The target is the stress-response A/B barrel domain-containing protein from Methylomonas.

Target sequence: MLTPDPIAPSGGSVHHVALVWLKQAGDPAARRQYIELSRPLEHLPGVLSYRLGTPLEVRRERASTALDKGYDVAVSATFADPNALEAFLKNPDYQAVAQQQLRPLVDKYKVYEFAE

Starting minibinder: QHRRAEERARILRFLIRLYMKLYFMLAELERSGDVSPSHRRMLRALRRILAILERLIRIYRRELRAYRAAAASRRRRHRRRRQ

A model of the two together, with the target as the first chain:
Amino acid sequence: MLTPDPIAPSGGSVHHVALVWLKQAGDPAARRQYIELSRPLEHLPGVLSYRLGTPLEVRRERASTALDKGYDVAVSATFADPNALEAFLKNPDYQAVAQQQLRPLVDKYKVYEFAE
Amino acid sequence: QHRRAEERARILRFLIRLYMKLYFMLAELERSGDVSPSHRRMLRALRRILAILERLIRIYRRELRAYRAAAASRRRRHRRRRQ
């Protein structure tokens, strides 16, 4: 029989990773614009870390079909638990920035969320 | 102690919302193309205000995290002492 454990060890971080394809694919100025418009989201309540980057070239001995460098911007954000991530996604300030500032630049997103 | 933490959380939310509003205001003003001295002075002032707000936000977040961590530790000690 399972009993609630109110003091269970804090699980790992909750991660929200987004890969963004911009309408202006590959354009350095468009990539910078997206990053700068997205940057203040790091200050929203519940966000523990918020990282932004562009595709990285790393020397490899052989080509890999698993390596997808076709995106323009990667976003990596962390939260304490699933409720914090949910609150972030529902936050009106997040939604306003996403809809009014970011989405006009975006072709598509791919989002991956996982817990540690 | 709970009142102080709640007040700091309210202040933090206010600082974040103000920062967001001014951040996008700066972005719009930078796109205007205005090169007048008064415009440039306004941009510099706004950037300075944003820098101050960012520092305050970091301070309040750090303090609130520390307070909540300490409160959680005190609750764990109370439970252990009862046993």

All structures and effects on binding are a prediction model's estimates, presumably reasonable but never measured.

## Variant 1: E54L

Glu54, on the binder's second helix, rests against target His43, close to the like-charged Glu42. The substitution E54L is predicted to be tolerated, with no clear gain, so the starting design remains the incumbent. Leucine keeps the His43 contact and removes the charge. Any benefit may be offset on the first helix, where binder Met20 reaches target Leu44 and Asp93 but, along with binder Tyr19, leaves target Pro40.

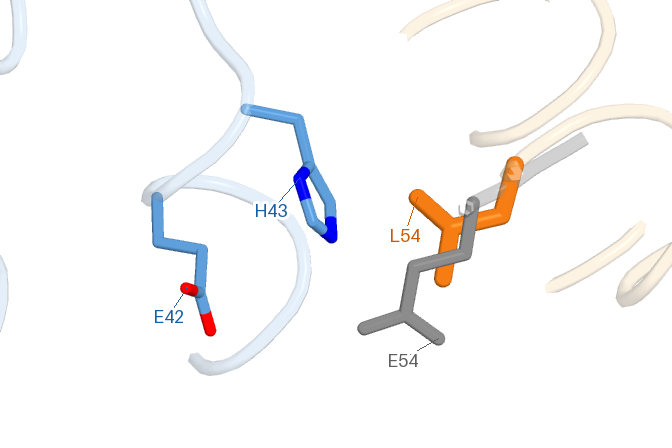
E54L beside target Glu42 and His43, with the old side chain in gray, the new one in orange and target residues in blue. Only one of the repeated predictions is pictured each time, with dashes for its possible hydrogen bonds; the text counts only contacts that most of the models share.

## Variant 2: F24L

F24L shrinks a first-helix residue whose ring lies against target Leu37, Pro40, Val97 and Gln101. The variant comes out behind in the prediction and is dropped. Leucine reaches only target Ala96, and binder Tyr23 loses its hydrogen bonds to target Glu36. The smaller side chain probably cannot span this largely nonpolar patch.

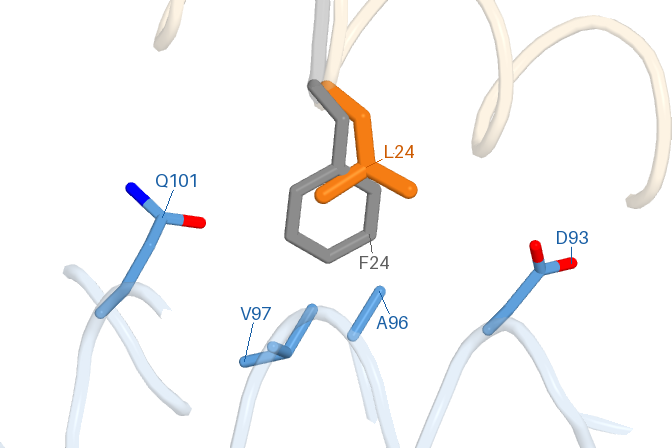
F24L, with the old binder laid onto the new pose, near target Asp93, Ala96, Val97 and Gln101.

## Variant 3: Y23T

Tyr23, on the first helix, touches target Pro40 and Glu36, hydrogen bonding to the latter's side chain and backbone. With Y23T, predicted affinity is higher, and this variant becomes the incumbent. Threonine gives up those bonds and sits against target Leu37 and Pro40. The binder shifts, bringing its Met20 onto target Leu44, Asp93 and Val97, while its Phe24 leaves Pro40 and Val97. A smaller residue here may let the helix settle more favorably.

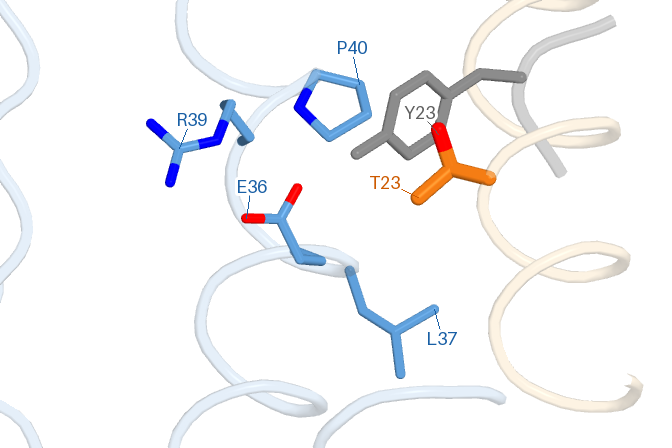
Y23T among target Glu36, Leu37, Arg39 and Pro40.

## Variant 4: E54L with Thr23

In the shifted pose, binder Glu54 still lies near target Glu42 but no longer rests on His43. Here E54L is predicted to be severely damaging and is discarded. Leucine touches His43, while binder Arg58 loses both its His43 contact and its salt bridge to Glu42. Arg58 makes neither in the starting design, which may explain why the same substitution is tolerated there.

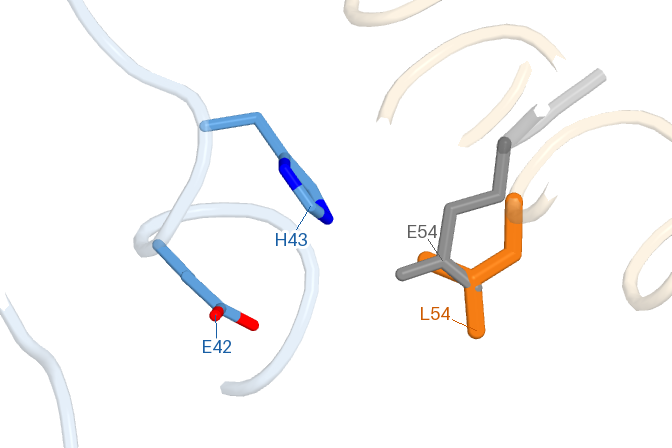
E54L next to target Glu42 and His43.

## Variant 5: R31L

R31L replaces a first-helix arginine that only grazes target Gln33. It underperforms in silico, and the incumbent stands. Leucine's contact with Gln33 is just as marginal. Binder Ala27 loses target Leu37 while binder Phe24 regains target Val97, an exchange that does not clearly explain the decline.

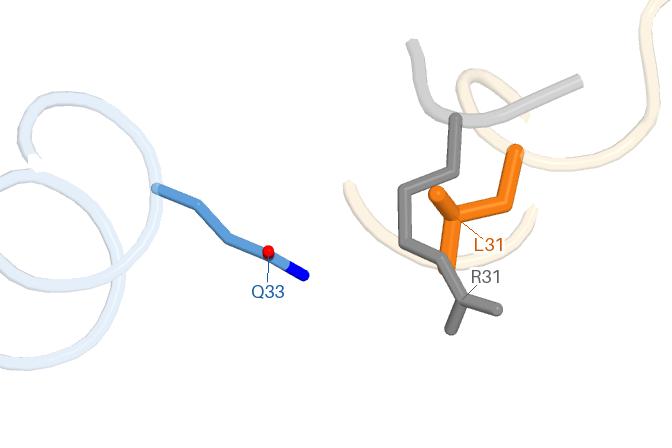
R31L near target Gln33.

## Variant 6: A27V

Ala27, on the first helix, touches target Leu37. Enlarging it with A27V is predicted to be advantageous, giving a new incumbent. Valine reaches target Gln33 as well as Leu37. Binder Thr23 trades target Pro40 for Glu36, and binder Glu54 gains a hydrogen bond to target His43. The added methyl groups plausibly fill space that alanine leaves open.

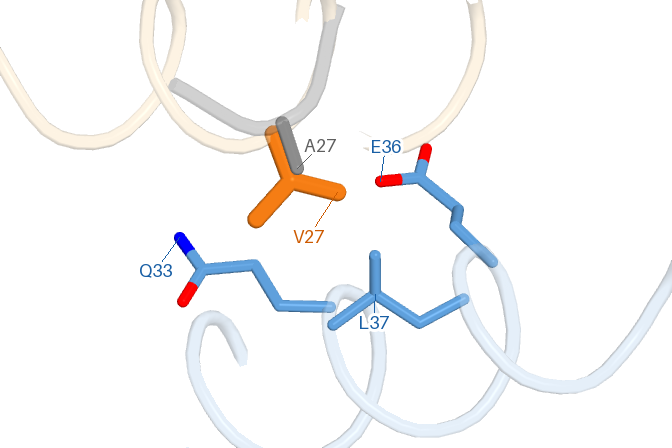
A27V with target Gln33, Glu36 and Leu37.

## Variant 7: M20I, F24Y, R77A, R82N

M20I alters the binder's contact with target Pro40, Leu44, Asp93 and Val97, and F24Y its contact with Leu37 and Gln101. R77A and R82N change second-helix residues with no lasting target contact. Together they are predicted to be harmless but no better, and none is kept. Ile20 retains only Pro40 and Val97, while Tyr24 keeps phenylalanine's partners. The individual effects could be small or could cancel.

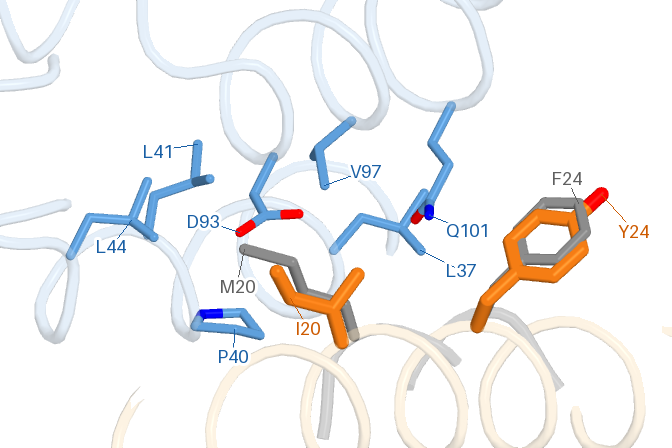
M20I and F24Y facing target Leu37, Pro40, Leu44, Asp93, Val97 and Gln101.

## Variant 8: R58H

Arg58, on the second helix, forms a salt bridge with target Glu42 and leans on His43. Predicted affinity is lower with R58H, so arginine stays. Histidine makes no persistent contact, probably because it is too short and too rarely charged to pair with Glu42.

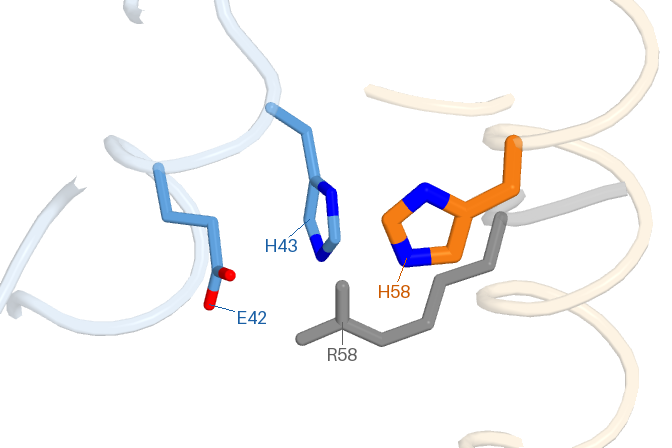
R58H near target Glu42 and His43.

## Variant 9: L29A

L29A trims a first-helix residue that does not engage the target. The variant comes out level in the prediction, leaving the incumbent in place. Alanine also makes no lasting contact, which likely explains the indifference.

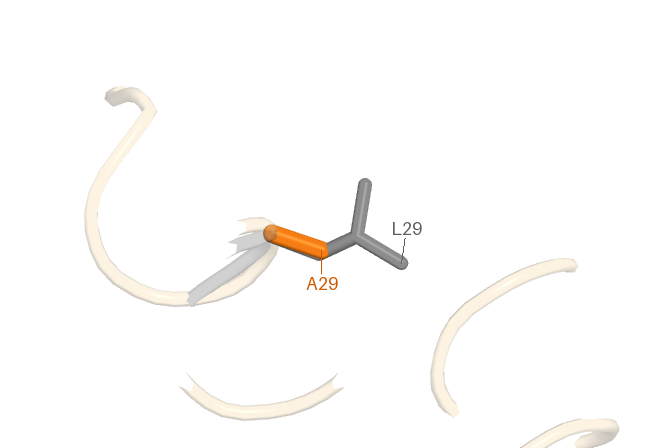
L29A, with no target residue close enough to draw.

## Variant 10: V27R

Binder Val27 sits against target Gln33 and Leu37. V27R comes out far behind in the prediction and is set aside. Arginine keeps both partners and adds a salt bridge to target Glu36. However, binder Thr23 loses Glu36, binder Arg31 loses Gln33, and binder Glu54 loses its hydrogen bond to target His43. A long, charged side chain seems to disturb a close fit by more than the salt bridge repays.

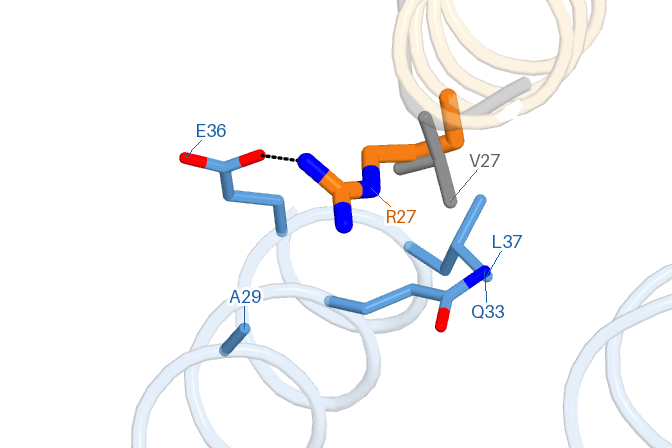
V27R among target Ala29, Gln33, Glu36 and Leu37.

## Variant 11: I16V, F24Y, L50I, R61E

On the first helix, I16V changes a residue touching target His43, and F24Y one touching Leu37 and Gln101. On the second, L50I lies off the interface, and R61E replaces an arginine that hydrogen bonds to His43 and to the backbone of target Glu42 and Val47. The combination outperforms the incumbent in silico and replaces it.

Val16 and Tyr24 keep their predecessors' partners, and Ile50 stays out of contact. Glu61 loses the backbone bonds but still touches and hydrogen bonds to His43, which binder Glu54 releases. Glutamate may be a good partner for that histidine, but no single substitution can be credited.

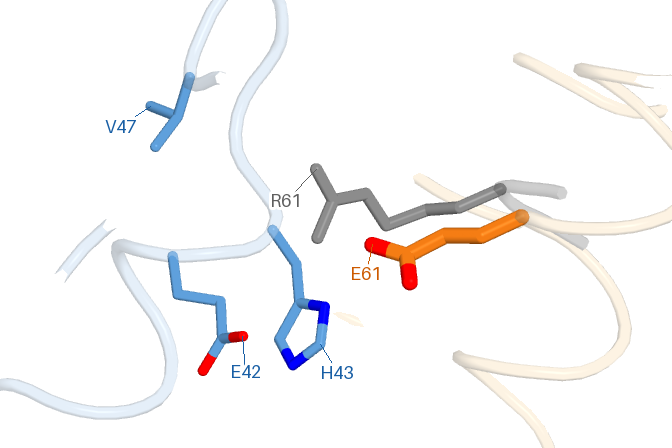
R61E with target Glu42, His43 and Val47.

## Variant 12: A5I

Ala5, early in the first helix, has no regular partner on the target. A5I is predicted to be tolerated without improving anything, and is not adopted. Isoleucine finds no partner either, presumably being too far from the interface.

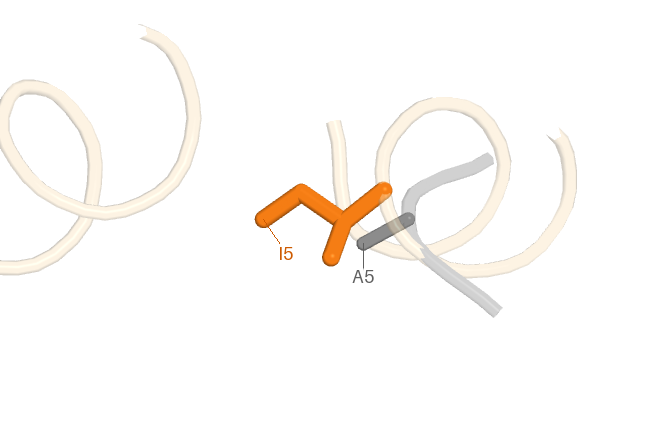
A5I, with no target residue within drawing range.

## Variant 13: V16F, Y19F, E30D, E61R

V16F, Y19F and E61R change binder residues that touch target His43, with Tyr19 also meeting target Pro40. E30D shortens a first-helix glutamate that pairs with target Arg32 and lies near Glu36. This set is predicted to be very harmful, and the incumbent holds.

Phe16 moves onto target Pro40, Leu44 and Asp93, while binder Met20 loses Leu44. Phe19 keeps tyrosine's contacts, Asp30 loses the salt bridge, and Arg61 bonds to the target backbone again. Crowding of Met20 or the lost charge pair could be responsible, though the effects cannot be separated.

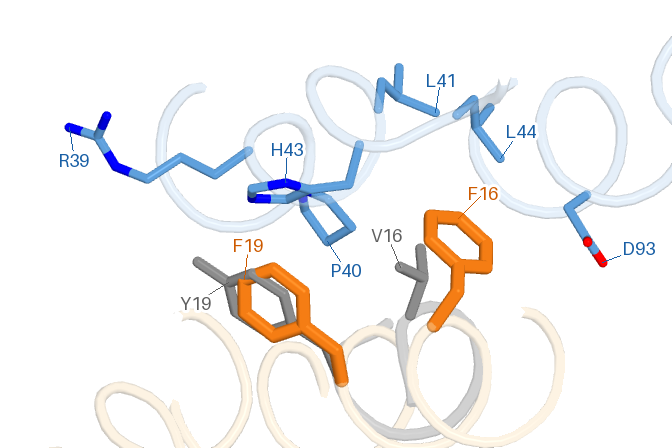
V16F and Y19F near target Pro40, His43, Leu44 and Asp93.

## Variant 14: M20G

M20G removes the binder side chain that spans target Pro40, Leu44, Asp93 and Val97. Predicted affinity is much lower, so methionine remains. Glycine merely brushes target Pro40 and Gln101. It probably leaves a gap in the nonpolar contact, and its flexibility may also destabilize the helix.

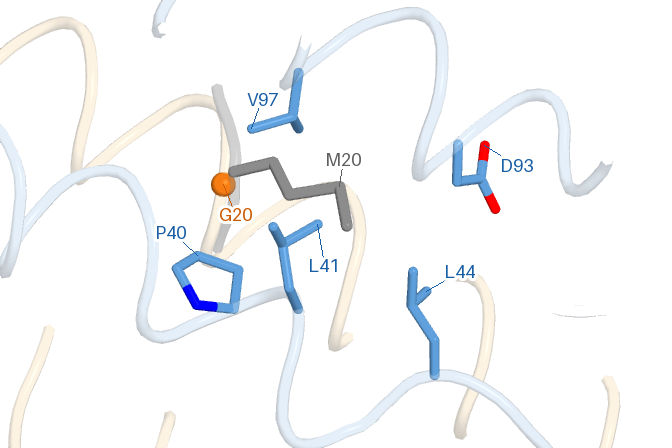
M20G opposite target Pro40, Leu41, Leu44, Asp93 and Val97.

## Variant 15: R13K, I57E, R58I, R79E

R13K and R58I replace the binder's salt-bridge partners for target Asp93 and Glu42, respectively. I57E changes a second-helix residue that, like Arg58, rests on target His43, and R79E lies outside the interface. The variant underperforms badly in silico and is dropped.

Glu57 hydrogen bonds to His43, but Lys13, Ile58 and Glu79 make no lasting contact. The binder shifts, its Tyr24 gaining contacts as its Met20 leaves target Pro40, Asp93 and Val97. The lost salt bridges may have helped hold the pose, although no substitution is isolated here.

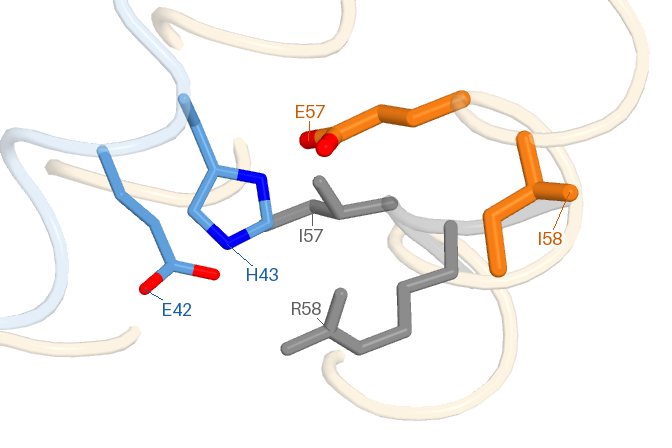
I57E and R58I beside target Glu42 and His43.

## Variant 16: I57Q

Binder Ile57 lies against target His43. I57Q comes out behind in the prediction and is not kept. Glutamine touches the same residue, so the contacts alone give no explanation. A branched, nonpolar side chain may simply support the ring better than a flexible, polar one.

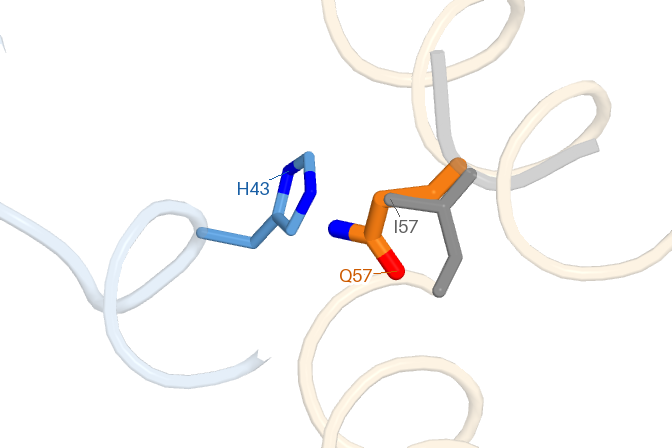
I57Q against target His43.

## The resulting design

The best design overall is variant 11, which comes out far ahead of the start in the prediction and has a confidently modelled interface. It carries I16V, Y23T, F24Y, A27V, L50I and R61E.

Final sequence: QHRRAEERARILRFLVRLYMKLTYMLVELERSGDVSPSHRRMLRALRRIIAILERLIRIYERELRAYRAAAASRRRRHRRRRQ

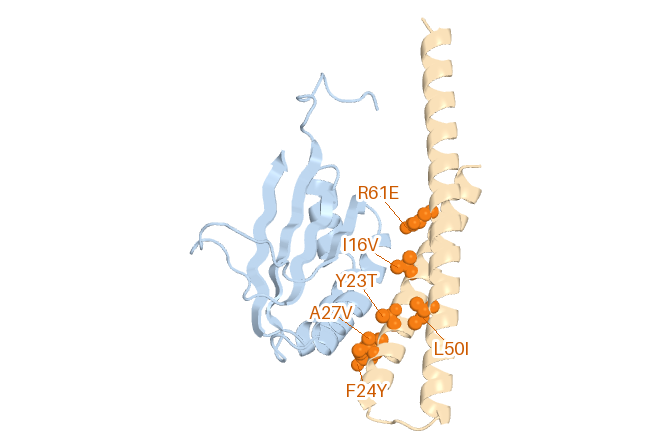
The whole final complex, with the target in pale blue, the binder in pale orange and side chains that differ from the start as orange spheres.

The predictions favor a first helix fitted closely to the target's nonpolar surface around Leu37, Pro40, Leu44 and Val97. Binder position 20 needs a substantial hydrophobic side chain such as methionine, with isoleucine tolerated in one combination. Position 24 prefers an aromatic ring to leucine. Compact residues suit the neighboring positions, threonine at 23 and valine at 27.

The favored design also surrounds target His43 with binder Val16, Tyr19, Ile57, Arg58 and Glu61. Single substitutions support a nonpolar residue at 57 and an arginine at 58 that can reach target Glu42. Binder Arg13 and Arg17 pair with target Asp93, and binder Glu30 with target Arg32. These salt bridges look worth keeping, though none is tested alone.

The predictions argue against glycine at binder position 20, tyrosine at 23, arginine at 27 and leucine at 31. They also disfavor changes that cost Arg58 its contacts, as leucine at 54 does. Around positions 23 and 27, they favor a compact fit over an extra hydrogen bond or salt bridge to target Glu36.